Q: What surface of the target does the binder cover, and what are the starting sequences?

A: It covers a largely helical face of an alkaline-shock protein from an unclassified Candidatus Sumerlaeota, where nonpolar side chains lie among charged ones.

Target: MLGEIKIENEVVAKIASLTAVEVDGIVGLVGKFSIGEMLGRKDVDKGVVVAIDGSSVTINVEVNVEYGINIYDACHRLQRQVKDSVEEMTGLVVDRVNVNVRDILVPPRESKERGHAKTA

Starting binder, 68 residues: SEIEAAAKAIAGMDEPQARAAFRVVLRRLQRARENGGSEEEIEELLELVGVLAARRIRLRRERRRRRQ

Computed backbone of the complex, before any changes:
């Protein structure tokens, strides 16, 4: 067994947040980007709270979802993708990804999915 | 800036390149923390971690969408 690189909560939170925003049906992360900044905590990223216990990781993600999708399916895909990305990139074991759906967002009439390119 | 130049170089990486660079930056971050590196150095390394993570996530998503 090789020695592990010590992975900070902030790195895990960055991976989780970046993964979550790429999941179809997820409009964005919810949370004050200022919670961690106001308190000086580095283990918090917008809408993500991470706890690492040895090599075991719990990730809590709070999101808004798009109206009209299968929310359960979207959340399940989010859980799987976050788990896979974190484990693959860090070597840690993700025990749990908890997803809290804060709001279901209805697009304004003029901003239905096709309003702006998201190809970047 | 060095971050902007690095981001441009990272955008051209394939998945093995991005994976290798990511591990290098993680190790540099760990060493900087252990050796009392400046806050500026640590912030730059964390930014690089984020850019590399984003690249890896994007490459994996593109591969999955094509392979299904």
């Amino acid at each position: 067994m090789l020695g592990e690189i010590k992975i900070e909560n902030e790195v895990v939170a960055k991976i989780a947040s970046l993964t979550a925003v790429e999941v179809d049906g997820i409009v964005g992360l919810v949370g004050k980007f200022s919670i961690g900044e106001m308190l000086g905590r580095k283990d918090v990223d917008k809408g993500v709270v991470v706890a690492i216990d040895g090599s075991s990781v719990t990730i809590n993600v709070e999101v808004n979802v798009e109206y009209g999708i299968n929310i359960y399916d979207a959340c399940h895909r989010l859980q799987r993708q976050v788990k896979d990305s974190v484990e693959e990139m860090t070597g840690l074991v993700v025990d749990r990804v908890n997803v809290n759906v804060r709001d279901i967002l209805v697009p304004p009439r003029e901003s239905k999915e096709r309003g702006h390119a998201k190809t970047a | 800036s060095e971050i902007e130049a690095a981001a441009k170089a990272i955008a051209g990486m394939d998945e093995p390149q991005a994976r290798a660079a990511f591990r290098v930056v993680l190790r540099r971050l760990q060493r900087a923390r252990e050796n009392g590196g400046s806050e500026e150095e640590i912030e730059e390394l964390l930014e690089l971690v984020g850019v590399l993570a984003a690249r890896r996530i994007r490459l994996r998503r593109e591969r999955r969408r094509r392979r299904q």

The structures are models, and each verdict on stronger, weaker or unchanged binding comes from calculation, not measurement. Every mutant changes the baseline, the best binder so far.

Q: What does R23N/L46Y do? The binder's Arg23, in helix 2, has no lasting target contact, while Leu46, in helix 3, rests against the target's Glu10 and Lys14.

A: It is predicted to be tolerated. Tyr46 adds the target's Val11 and a hydrogen bond to the Glu10 backbone, and Asn23 stays free. However, the binder shifts and its Leu26 leaves Val11, so gains and losses may cancel.

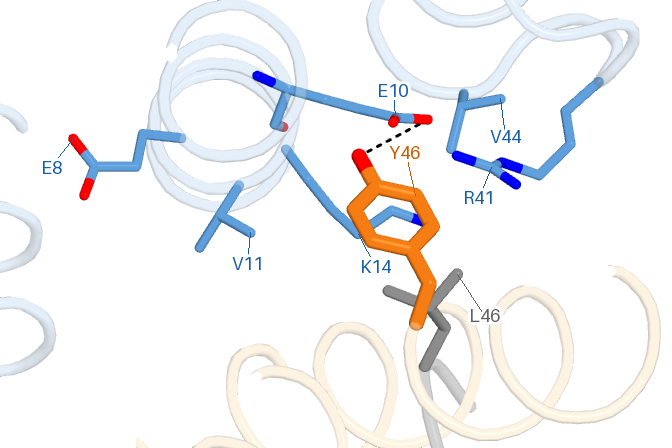
L46Y near Glu10, Val11 and Lys14, with the old side chain gray, the new one orange and target residues blue. These views use one predicted model apiece and draw its polar contacts as dashes; the discussion ignores those that don't recur across predictions.

Q: And F22Q/L29A/L46I? In helix 2, Phe22 touches the target's Ile15 and Met89, and Leu29 its Glu8; Leu46 meets its Glu10 and Lys14.

A: The predicted effect is strongly negative, and no reliable binding arrangement emerges. Losing nonpolar bulk from helix 2 may matter, but the changes cannot be separated.

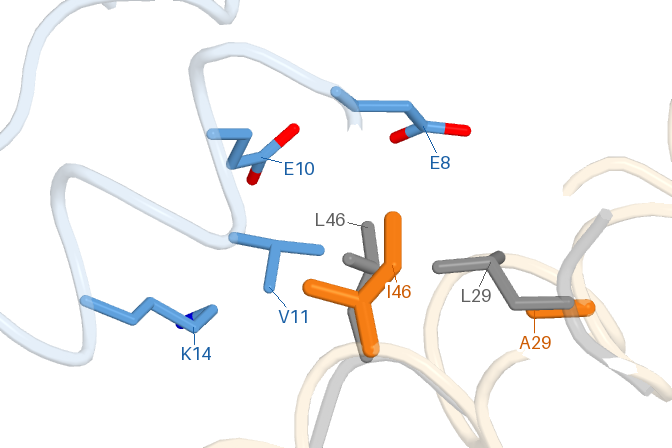
L46I and L29A, laid onto the earlier pose, near the target's Glu8, Glu10 and Lys14.

Q: What about L46I/I57S/R65P? Besides Leu46, this replaces Ile57, nestled among the target's Leu18, Thr19, Glu22 and Met89, and Arg65, salt-bridged to its Asp24.

A: This is predicted to be very damaging, with the binder's placement uncertain. Serine probably underfills the Ile57 site, while proline removes a charge and may distort helix 3.

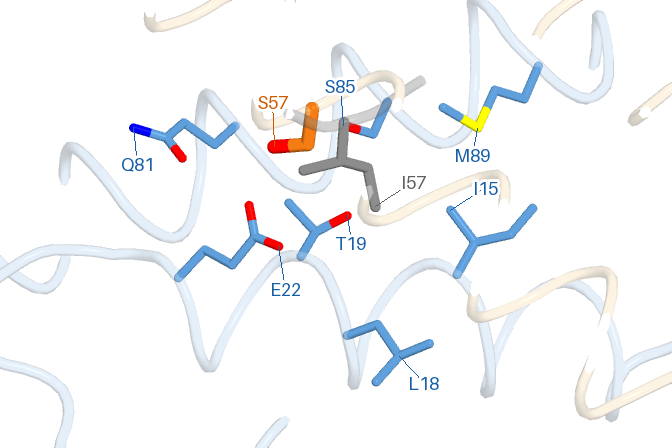
I57S amid the target's Leu18, Thr19, Glu22 and Met89.

Q: How does R19M/L29P fare? Arg19 has no regular partner, and Leu29 leans on the target's Glu8.

A: The predicted effect is neutral. Met19 reaches the target's Glu88 and Met89, perhaps compensating for Pro29, which only grazes Glu8 and Val11. The baseline stands.

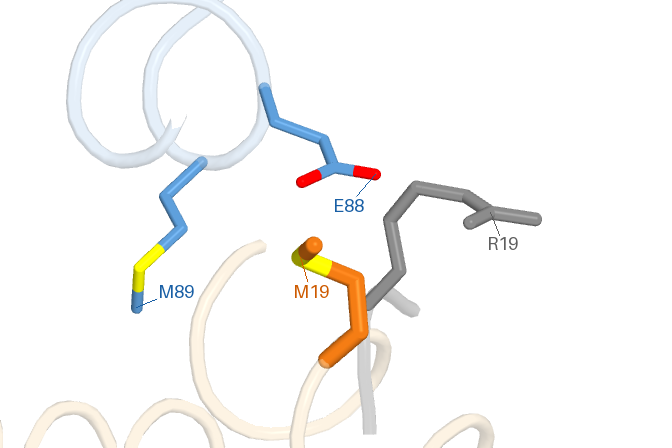
R19M beside the target's Glu88 and Met89.

Q: What happens with E34R/R61K? Glu34 makes no stable contact. Arg61 forms salt bridges to the target's Glu22 and Asp24 and a hydrogen bond to the Glu22 backbone.

A: This mutant outperforms in silico and becomes the baseline. Lys61 preserves those interactions, and Arg34 stays unengaged. The binder's Leu29 and Arg33 now meet the target's Ile7, while Gln30 leaves its Lys6. The contacts do not clearly explain the gain.

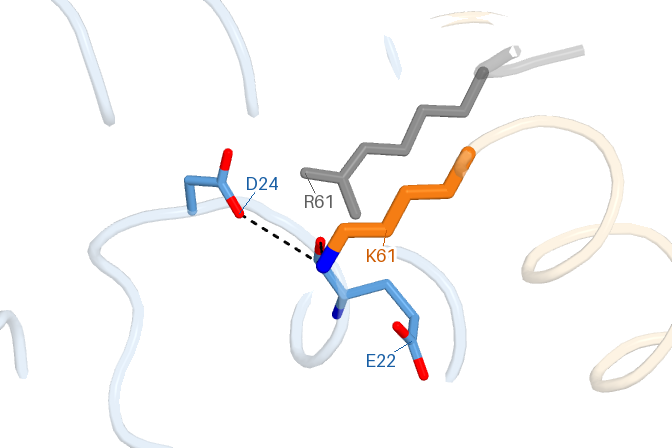
R61K with the target's Glu22 and Asp24.

Q: And L26K/R65I? Leu26 sits against the target's Val11, and Arg65 pairs with its Asp24.

A: The pair is predicted to be damaging. Lys26 keeps Val11 and adds a salt bridge to the target's Glu8, but Ile65 loses Asp24. That loss, or a charge beside nonpolar Val11, may outweigh the new bridge.

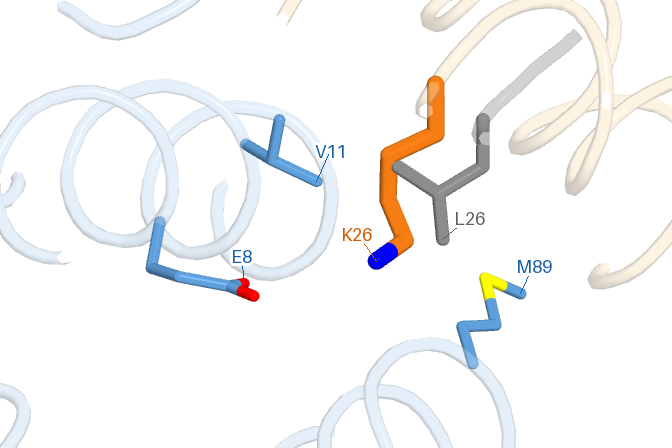
L26K near the target's Glu8 and Val11.

Q: What of L26A/L46M, replacing the leucines that meet the target's Val11 and its Glu10 and Lys14, respectively?

A: It underperforms in silico. Met46 retains its neighbors, but Ala26 no longer reaches Val11, and the binder's Ala54 loses the target's Leu18. Thinner nonpolar packing is a plausible cause.

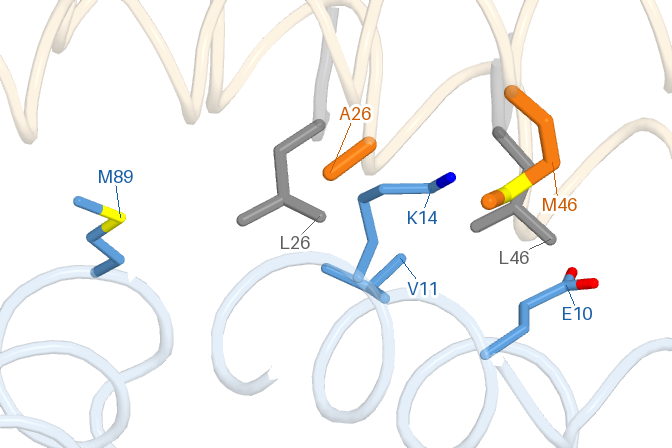
L46M and L26A near the target's Glu10, Val11 and Lys14.

Q: How about L26M/R33M/R58Q? Leu26 touches the target's Val11, Arg33 touches its Ile7 near the likewise positive Lys6, and Arg58 pairs with its Glu22.

A: The predicted effect is sharply negative. Met26 keeps Val11 and Met33 contacts the target's Gly3 and Ile7, but Gln58 has no partner. The missing salt bridge is a suspect, though it is not isolated.

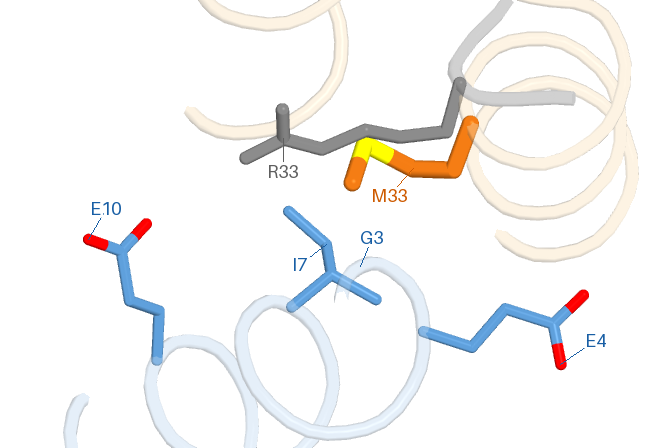
R33M near the target's Gly3 and Ile7.

Q: What follows from R33K/A54V/I57R? Arg33 lies by the target's Ile7 and Lys6, Ala54 against its Leu18, and Ile57 among Leu18, Thr19, Glu22 and Met89.

A: The mutant underperforms badly in silico and cannot be placed with confidence. A long, charged arginine may fit poorly in the largely nonpolar site, and valine could add crowding.

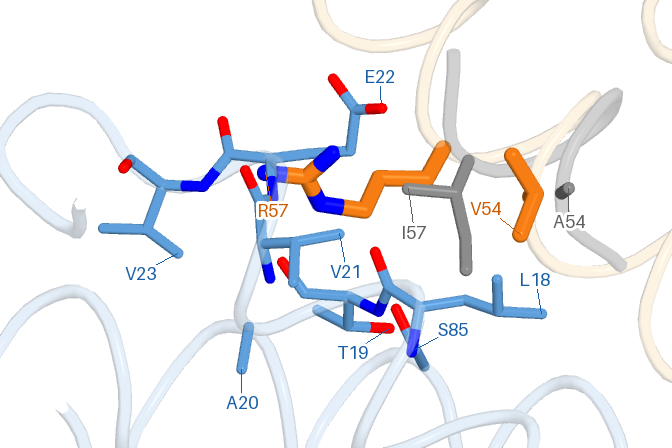
I57R and A54V, laid onto the earlier pose, near the target's Leu18, Thr19 and Glu22.

Q: And L29Y/R60K? Leu29 now contacts the target's Ile7, and Arg60 forms a salt bridge with its Glu88.

A: These changes are predicted to be advantageous and are carried forward. Tyr29 keeps Ile7, reaches the target's Val11 and hydrogen-bonds to its Glu10, while Lys60 preserves the bridge. A ring with a polar tip seems suited to this mixed surface, though lysine may contribute too.

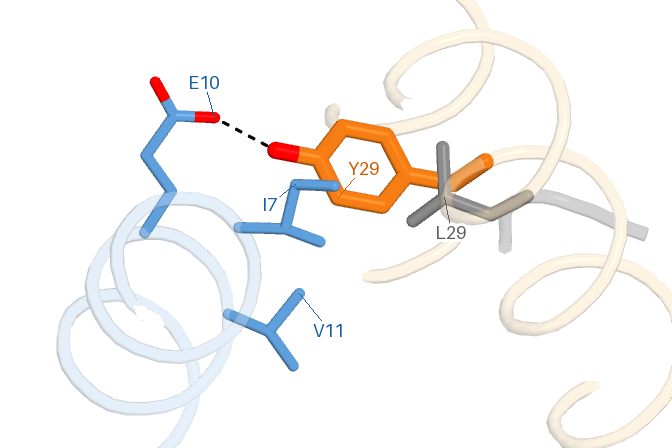
L29Y with the target's Ile7, Glu10 and Val11.

Q: What does R19K/L46F/R67Q do? Neither arginine has a persistent contact, and Leu46 now touches only the target's Lys14.

A: The predicted effect is positive, making this the baseline. Phe46 spreads across the target's Glu10, Val11 and Lys14, while Lys19 and Gln67 remain free. Broader packing is the likeliest reason, although the earlier tyrosine mutant, in a shifted pose, brought no predicted gain.

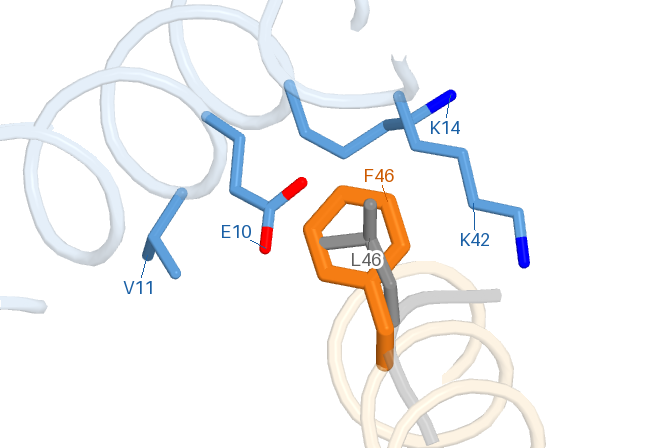
L46F against the target's Glu10, Val11 and Lys14.

Q: What about Y29F/A54V/I57Q? Tyr29 bonds to the target's Glu10 and touches its Val11, Ala54 meets its Leu18, and Ile57 fills the neighboring site.

A: This is predicted to be severely damaging. Phe29 still packs but cannot make the hydrogen bond, and Val54 keeps Leu18. Gln57 hydrogen-bonds to the target's Thr19 and Ser85 but leaves Leu18 and Glu22, and the binder's Lys61 loses Glu22 and Asp24. The new polar bonds apparently cannot make up for these losses.

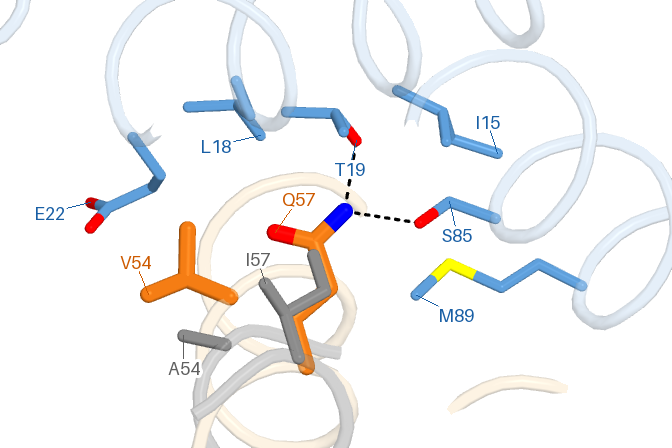
I57Q and A54V near the target's Leu18, Thr19, Ser85 and Met89.

Q: And E44L/R56M? Glu44 has no regular target contact, and Arg56 lies along the target's Met89.

A: They are predicted to be tolerated, and the baseline stays. Leu44 is unengaged and Met56 keeps Met89, suggesting that packing matters more than charge there. The binder's Lys19 pairs with the target's Glu88, but its Glu15 also approaches that like charge.

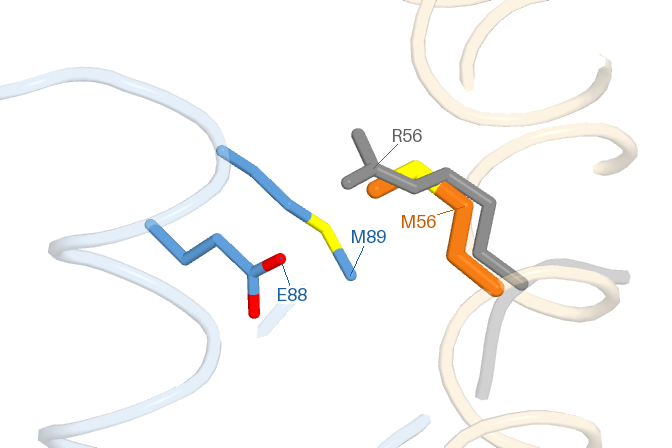
R56M beside the target's Glu88 and Met89.

Q: How does F22H/Y29F/R56Y fare? Phe22 and Arg56 both touch the target's Met89, while Tyr29 meets its Glu10 and Val11.

A: It underperforms by a wide margin in silico. His22 and Tyr56 keep Met89, and Tyr56 hydrogen-bonds to the target's Glu88, but Phe29 again lacks the Glu10 bond. That loss, or polar histidine against methionine, could be responsible.

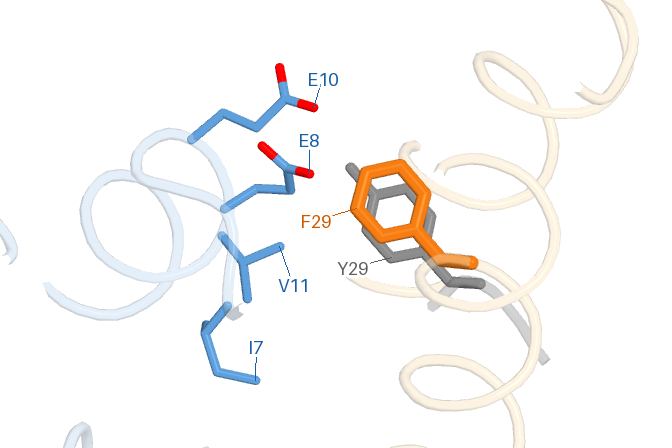
Y29F near the target's Glu8, Glu10 and Val11.

Q: What happens with E43W/F46N? Glu43 has no stable partner, and Phe46 covers the target's Glu10, Val11 and Lys14.

A: The predicted effect is negative. Trp43 finds no lasting contact, and Asn46 merely brushes Glu10 and Lys14, probably being too small and polar to replace the ring.

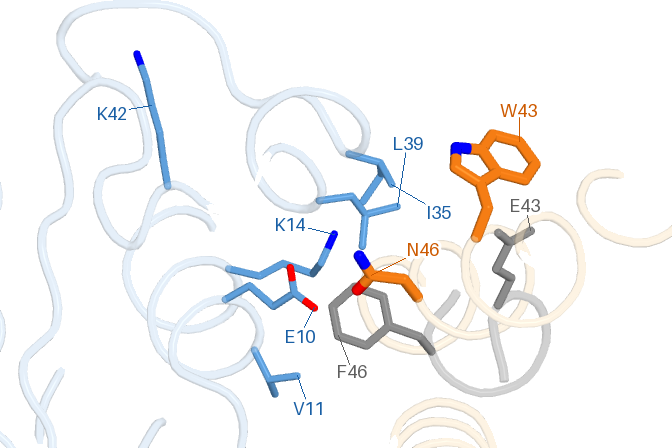
F46N and E43W, with target residues including Glu10, Val11 and Lys14.

Q: And F22Y/A53M/R64N? Phe22 touches the target's Met89, Ala53 skims its Ile15, Leu18 and Met89, and Arg64 grazes its Gln81.

A: The combination is predicted to be damaging. Tyr22 adds a hydrogen bond to the Met89 backbone, and Met53 contacts the target's Val11, Lys14, Ile15, Leu18 and Met89. Asn64 is free, and the binder's Tyr29 loses Val11. Despite the added contacts, methionine may wedge the surfaces apart.

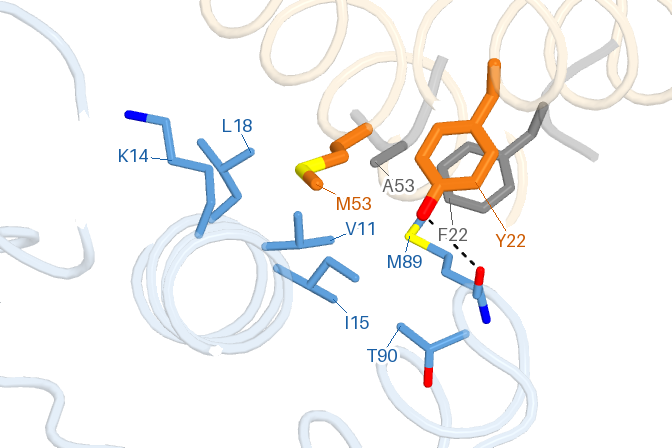
A53M and F22Y near the target's Ile15, Leu18 and Met89.

Q: Which design is best overall?

A: The one carrying R19K/L29Y/E34R/L46F/R60K/R61K/R67Q. It far outperforms the start in silico, with a confidently modelled interface.

Final binder: SEIEAAAKAIAGMDEPQAKAAFRVVLRRYQRARRNGGSEEEIEELFELVGVLAARRIRLKKERRRRQQ

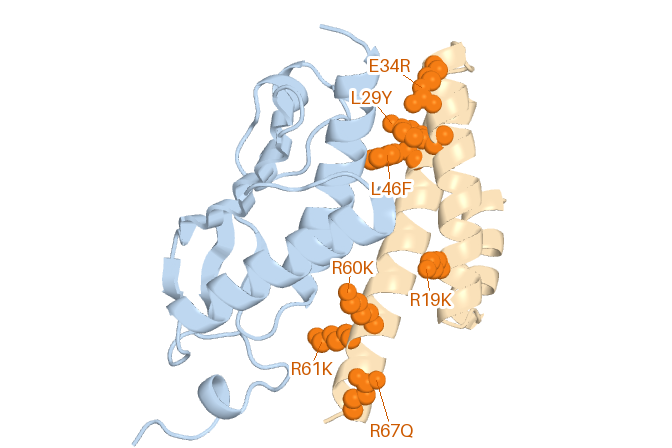
The final complex, with the target pale blue, the binder pale orange and side chains that differ from the start as orange spheres.

Q: What does this target want from a binder?

A: The predictions favor nonpolar packing flanked by complementary charges. The binder's Leu26, Tyr29 and Phe46 gather around the target's Val11, with the tyrosine hydroxyl reaching Glu10. Phe22 and a long side chain at 56 cover the target's Met89, while small Ala54 and nonpolar Ile57 meet its Leu18. Positive residues at binder positions 58, 60, 61 and 65 pair with the target's Glu22, Glu88 and Asp24.

Because the changes came in groups, individual blame is uncertain. Still, the predictions favor avoiding polar residues at binder positions 22 and 57, small ones at 26 and 46, extra bulk at 53 and 54, and loss of the Tyr29 hydroxyl or the charges at 58 and 65.